The target is an ArsR family regulator from Actinomycetospora, a DNA-binding transcription factor; the sequence used may be a single domain of it. Its site is rich in arginine and spans a helical surface and an adjoining pair of strands joined by a loop.

Target sequence: MGHGTDGNTPTLSKDAVDAVARTMHALSTPSRVHLLLRLREEARTVGELVADVGMEQSAVSHQLRVLRHLGLVVGERDGRQIRYRLHDEHVAQLLDEAVFHVEHLTTGRVDP

Starting minibinder, 68 residues: MSKAEFERLYKESAGVGRYLAYEFDDRGDNENEDRVEAELDKVNKTRDPELLKRFIAFLPEMERKLAQ

Computed backbone of the complex, before any changes:
Amino acid sequence: MGHGTDGNTPTLSKDAVDAVARTMHALSTPSRVHLLLRLREEARTVGELVADVGMEQSAVSHQLRVLRHLGLVVGERDGRQIRYRLHDEHVAQLLDEAVFHVEHLTTGRVDP
Amino acid sequence: MSKAEFERLYKESAGVGRYLAYEFDDRGDNENEDRVEAELDKVNKTRDPELLKRFIAFLPEMERKLAQ
């Protein structure tokens, strides 16, 4: 499995291709995207995310568990609470590029 | 108990419960993760003060299991 440790495009095994596909599939769900974008802004607890996005508490917890298992978010201990953040800068860059691309498309469509 | 007192206790205990579920998941202890999540969900869905009290009393048991 290629990890890209030398800075070049990794050689992709079937397992790596499947993993990338699962990661991209996670971004096809608006509620997950909403959660990820809030975490892009600032690390948050489940309670804070519930307040921000208006989802049911159990749904937020479930989505965060899925995102964590996909390596998109990680929990940091804050006393006896968990504060979630994006897993790393690669996830942040992925989200940024997706947003920038969409903004470019909508700006390009505003011409006539 | 008052609505405000329920919400305060719920917020505090839910935070601890979510912390414990996270730690159990991290060590691969799905049984105890599921127990914590199920008990929290009952409180959230019912908003029953008695279930909240039971949940609060349940948390130290789960903390001891995590410390093993």

The binder's first helix lay across the site, from the target's V46 and Q57 to its R68, H69 and the strand region around I82. The second helix met the target's Q57 and R65, and the third reached its loop residue R80. All structures here were models, and every effect on binding was predicted from them rather than measured.

Trial 1 changed the binder's R18→F, E23→M and D41→F, for a large predicted gain. In the first helix, F18 lay against the target's V46 and Q57, giving up the arginine's hydrogen bond to Q57. In the second, F41 covered the target's S58 and S61, where the aspartate had only grazed S58. M23 lost the salt bridge to the target's R77 and found no lasting contact. Binder Y19 and E37 gained hydrogen bonds to R77 and S61 respectively, while N44 lost its bond to Q57. Burying more surface under the rings may have helped, though no single change could be credited. All three were carried forward.

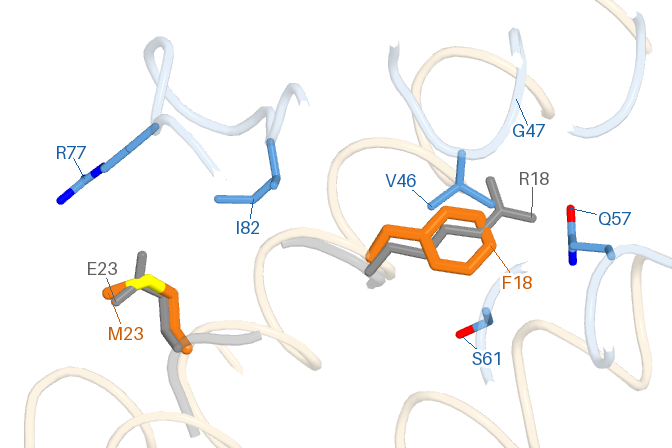
R18→F and E23→M near the target's V46, Q57, S61 and R77, with old side chains in gray, new ones in orange and target residues in blue. Only one of the repeated predictions is pictured each time, with dashes for its possible hydrogen bonds; only those that persist from model to model count as bonds in the text.

In trial 2, D25→Q sent computed binding sharply down. The aspartate, in the first helix, had formed a salt bridge with the target's R68 and a hydrogen bond with H69. Glutamine still hydrogen-bonded to R68 but lost the charge pairing and the H69 bond, suggesting that a neutral polar group was a poor substitute.

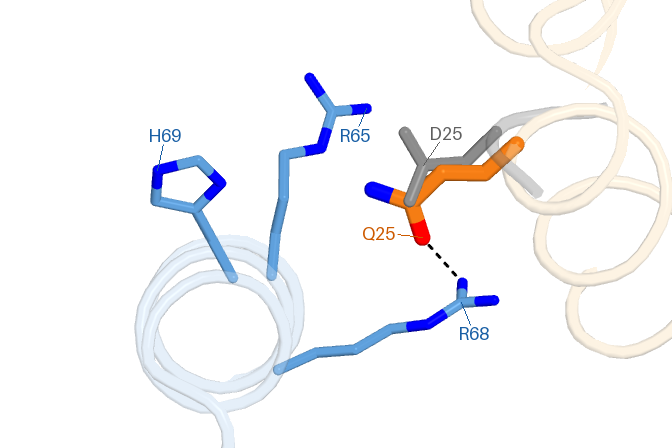
D25→Q beside the target's R65, R68 and H69.

Trial 3, E63→K in the third helix, was predicted to destabilize the complex greatly. The glutamate had paired with the target's R80, whereas lysine, sharing the arginine's charge, made no stable contact. Binder E12 took up a salt bridge with R80, apparently without compensating.

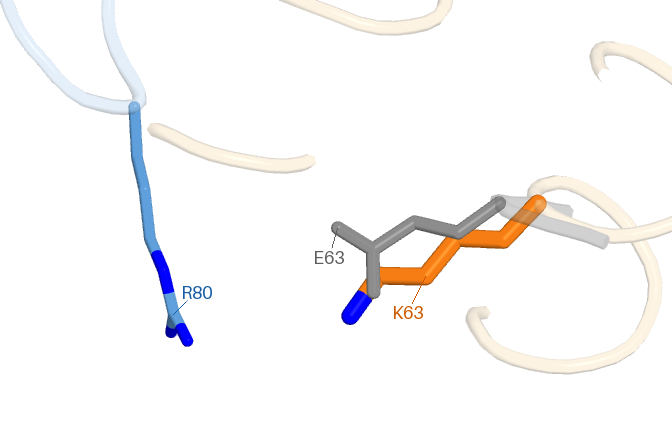
E63→K beside the target's R80.

Trial 4 combined Y19→F, Y22→L and D26→Y in the first helix and brought a large predicted loss. No reliable binding pose emerged. The changes removed the groups behind Y19's hydrogen bond to the target's R77, Y22's bonds to R68 and the G75 backbone, and D26's salt bridge to R68. Their separate costs could not be told from this variant.

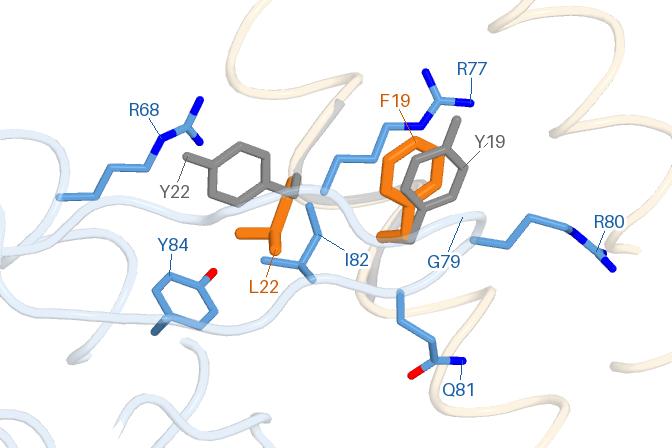
Y22→L and Y19→F, overlaid on the earlier design's pose, near the target's R68, R77, R80 and I82.

With F18→W in trial 5, computed binding went down. Tryptophan kept the contacts with the target's V46 and Q57 and also reached S61. The added contact did not explain the loss; the larger ring may have fitted less comfortably.

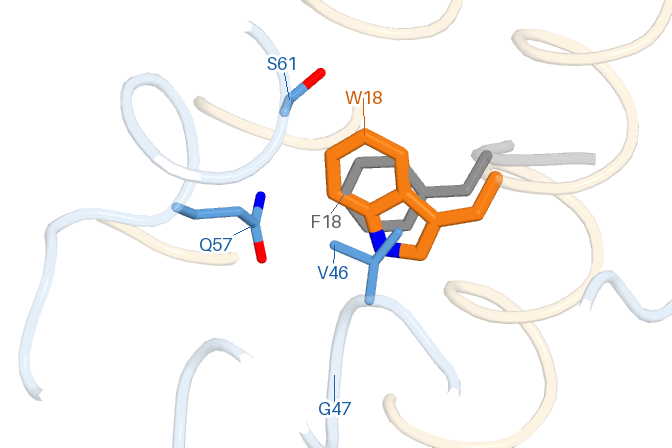
F18→W among the target's V46, Q57 and S61.

Trial 6, E33→Y in the second helix, was predicted to stabilize the complex. A salt bridge with the target's R65 gave way to tyrosine resting against that arginine, and binder D25 and N30 also gained contacts with it. An arginine offers a long chain and a flat end to pack against as well as a charge, which may explain the result. Y33 joined the running best.

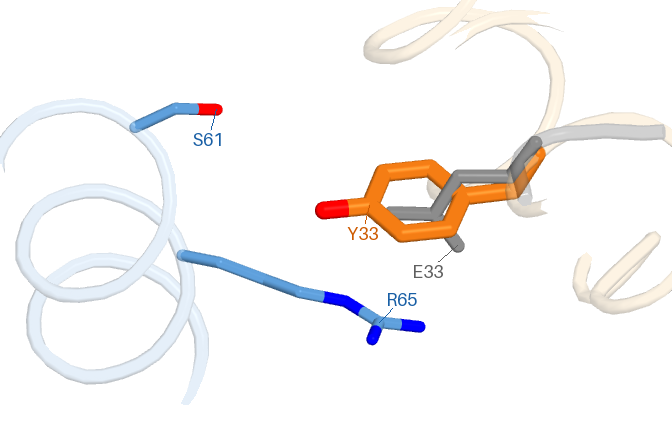
E33→Y near the target's S61 and R65.

Trial 7 made Y22→F, M23→E and Y33→E, and the predicted loss was large. F22 kept the ring's contacts with the target's R68, G75, I82 and Y84 but had no hydroxyl to bond to the G75 backbone. E23 and E33 restored the original salt bridges to R77 and R65, while binder D25 and N30 lost their bonds to R65. Undoing trial 6 probably contributed, and the missing hydroxyl may have too.

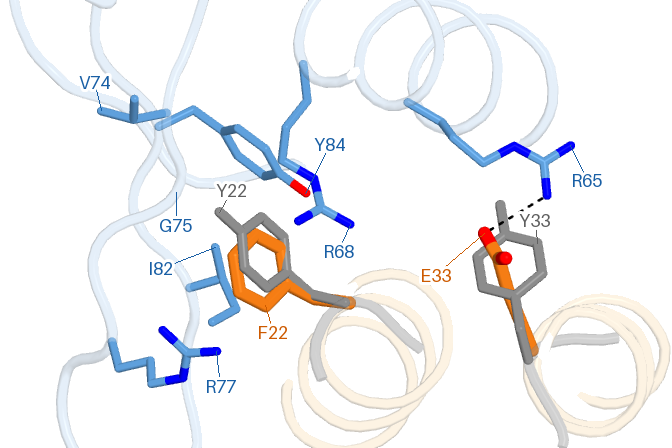
Y22→F and Y33→E near the target's R65, R68, G75, I82 and Y84.

Computed binding fell steeply in trial 8, which joined F18→M, D25→T and E63→D. The variant could not be placed on the target with confidence. It had lost the ring against the target's V46 and the charge facing R65 and R68, and the acid facing R80 was shorter. Any of these could have mattered.

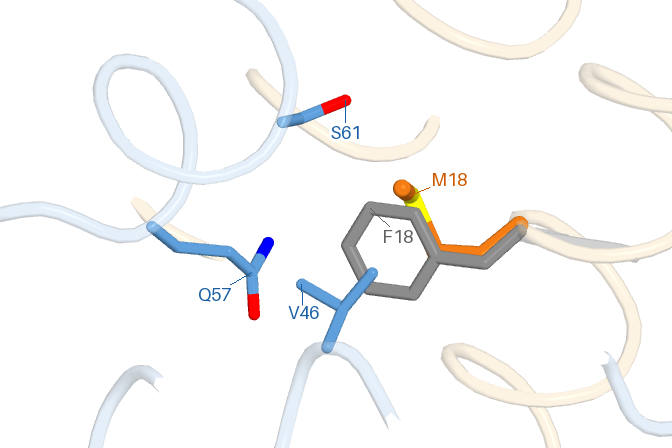
F18→M, overlaid on the earlier design's pose, near the target's V46, Q57 and S61.

Trial 9, F18→A, gave a predicted loss. Alanine still touched the target's V46 but no longer reached Q57, and the hydrogen bonds from binder Y10 to Q57 and E37 to S61 disappeared. Together with trial 5, this suggested that phenylalanine was about the size this space accepts.

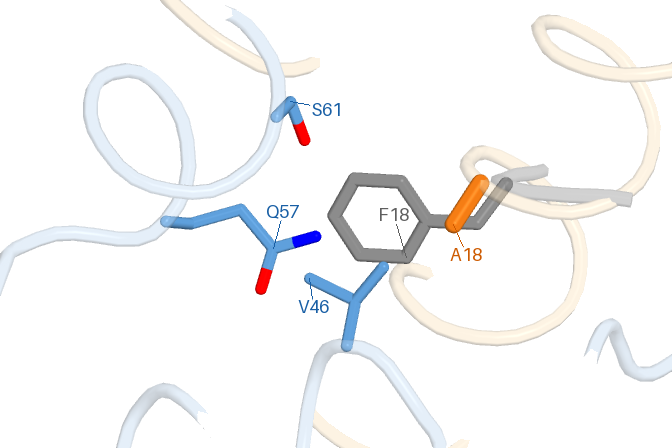
F18→A among the target's V46, Q57 and S61.

In trial 10, V16→I, Y19→W and Y22→L together were predicted to destabilize the complex severely, and the pose became uncertain. V16 had touched the target's R80, and Y19 had nestled among R77, R80, Q81 and I82. Larger side chains might have crowded that region, but the variant also shared Y22→L with trial 4.

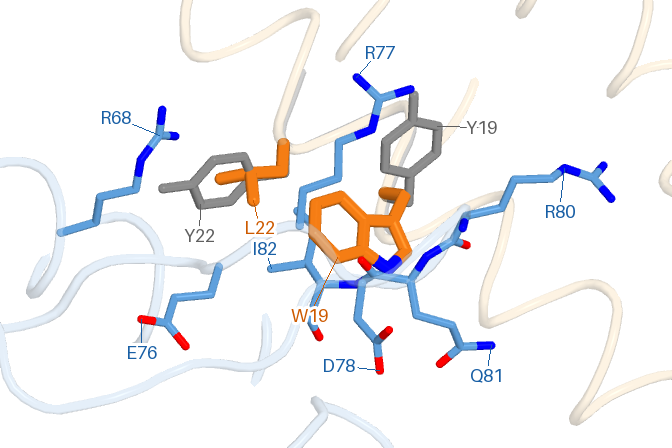
Y22→L and Y19→W, overlaid on the earlier design's pose, near the target's R68, R77, R80 and I82.

Trial 11 introduced D25→P, with a large predicted loss. Proline touched the target's R65 but gave up the salt bridges to R65 and R68 and the hydrogen bond to H69. It may also have strained the helix, although losing the carboxylate was the feature it shared with glutamine.

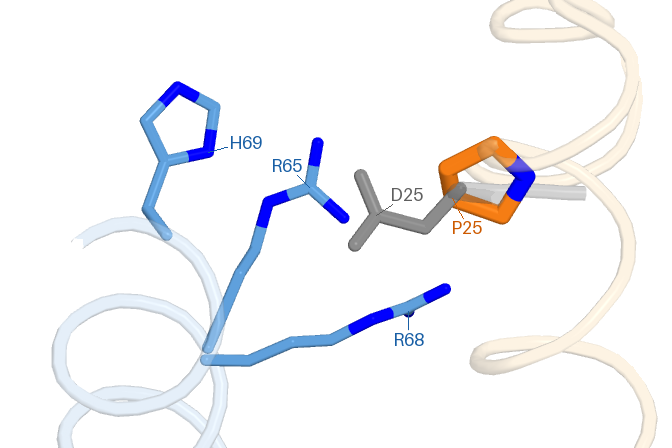
D25→P beside the target's R65, R68 and H69.

Trial 12 brought together G15→L, Y22→D and E63→Q, and computed binding dropped far, leaving no dependable pose. Leucine added bulk where glycine had just brushed the target's R80 and Q81, aspartate replaced the ring against I82 and Y84, and glutamine neutralized R80's partner. Their effects could not be separated.

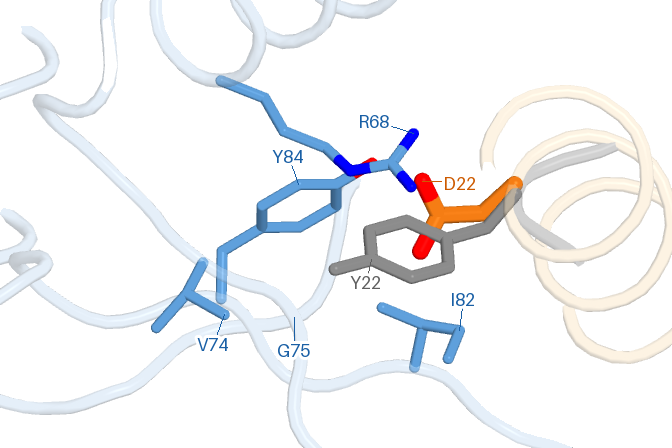
Y22→D, overlaid on the earlier design's pose, near the target's R68, G75, I82 and Y84.

Y33→L, in trial 13, left computed binding essentially unchanged. Leucine also leaned on the target's R65, and binder E37 gained a salt bridge to it as D25 and N30 lost their bonds. Packing at this position therefore seemed not to require an aromatic ring. The running best kept Y33.

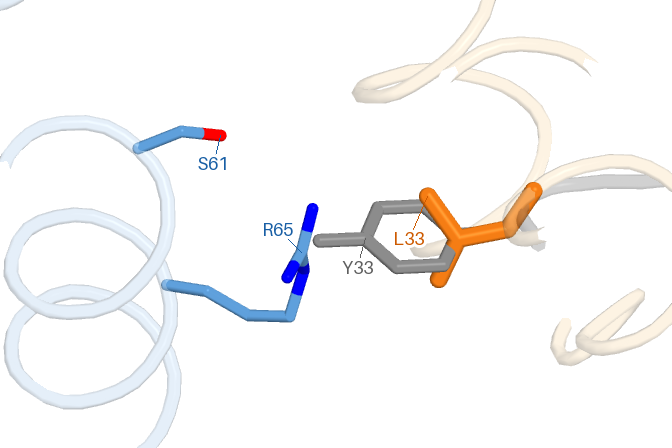
Y33→L near the target's S61 and R65.

Trial 14, E63→Y, was predicted to destabilize the complex. Tyrosine lay against the target's R80 in place of the salt bridge. It cost less than lysine had, but the exchange that helped at R65 did not carry over, implying that R80 was better met with a negative charge.

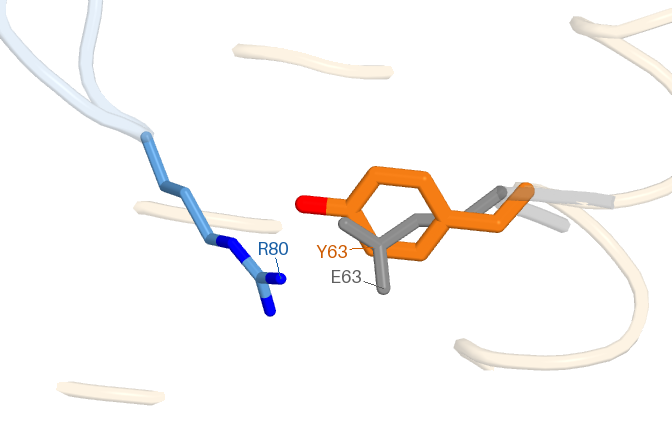
E63→Y beside the target's R80.

Trial 15 changed L40→I in the second helix and produced a predicted gain. Both side chains only skimmed the target's Q57, so the contacts offered no explanation. I40 was carried forward.

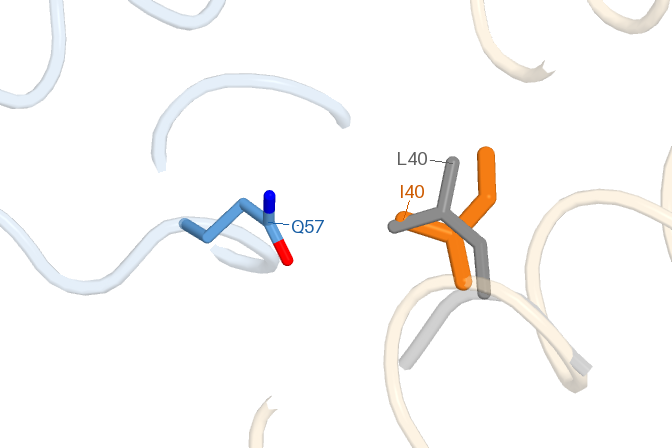
L40→I near the target's Q57.

In trial 16, Y22→L alone caused a large predicted loss, with no trustworthy pose. Tyrosine had fitted among the target's R68, G75, I82 and Y84 while hydrogen-bonding to R68 and the G75 backbone. Leucine offers neither the flat ring nor the hydroxyl. This change could have been enough to account for trials 4 and 10, leaving their other changes unresolved.

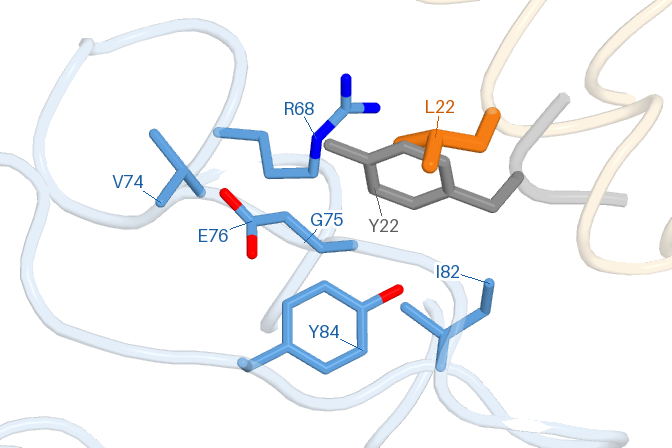
Y22→L near the target's R68, G75, I82 and Y84.

Trial 17 combined F18→V, Y22→Q and D25→E, and computed binding went down heavily. Again the pose was unresolved. The rings facing the target's V46 and I82 were both gone, so the trial could not show whether a longer acid would serve at R65 and R68.

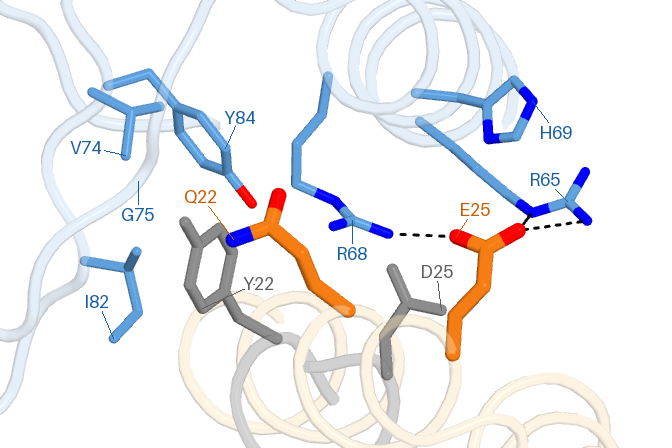
Y22→Q and D25→E near the target's R65, R68, H69, I82 and Y84.

The best design overall came from trial 15 and carried R18→F, E23→M, E33→Y, L40→I and D41→F. It had a confidently modelled interface and a large predicted gain over the start.

Final sequence: MSKAEFERLYKESAGVGFYLAYMFDDRGDNENYDRVEAEIFKVNKTRDPELLKRFIAFLPEMERKLAQ

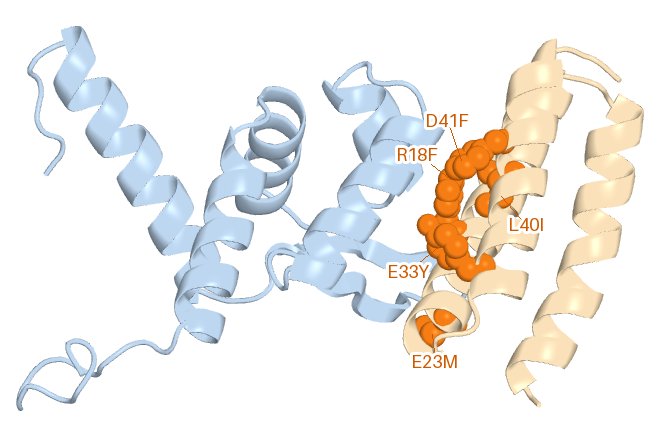
The whole final complex, with the target in pale blue, the binder in pale orange and the side chains that differ from the start as orange spheres.

The predictions favored a binder that combined aromatic packing with specifically placed acids. Binder position 22 called for tyrosine, with its ring against the target's I82 and Y84 and its hydroxyl at the G75 backbone; every variant without it fared much worse, though only leucine was tried alone. Position 25 favored aspartate, facing the target's R65, R68 and H69, and position 63 favored glutamate, facing R80. Position 18 preferred phenylalanine against the target's V46 and Q57, while position 33 did better with tyrosine or leucine against R65 than with glutamate. Isoleucine was favored at 40 for reasons that remained unclear. Binder Y19, D26 and F41 also held the modelled interface, but were never tested singly. The predictions argued against neutralizing either tested acid, placing a positive charge opposite R80, putting proline at 25, making position 18 much smaller or larger, and assuming that every arginine on this target wants the same kind of partner.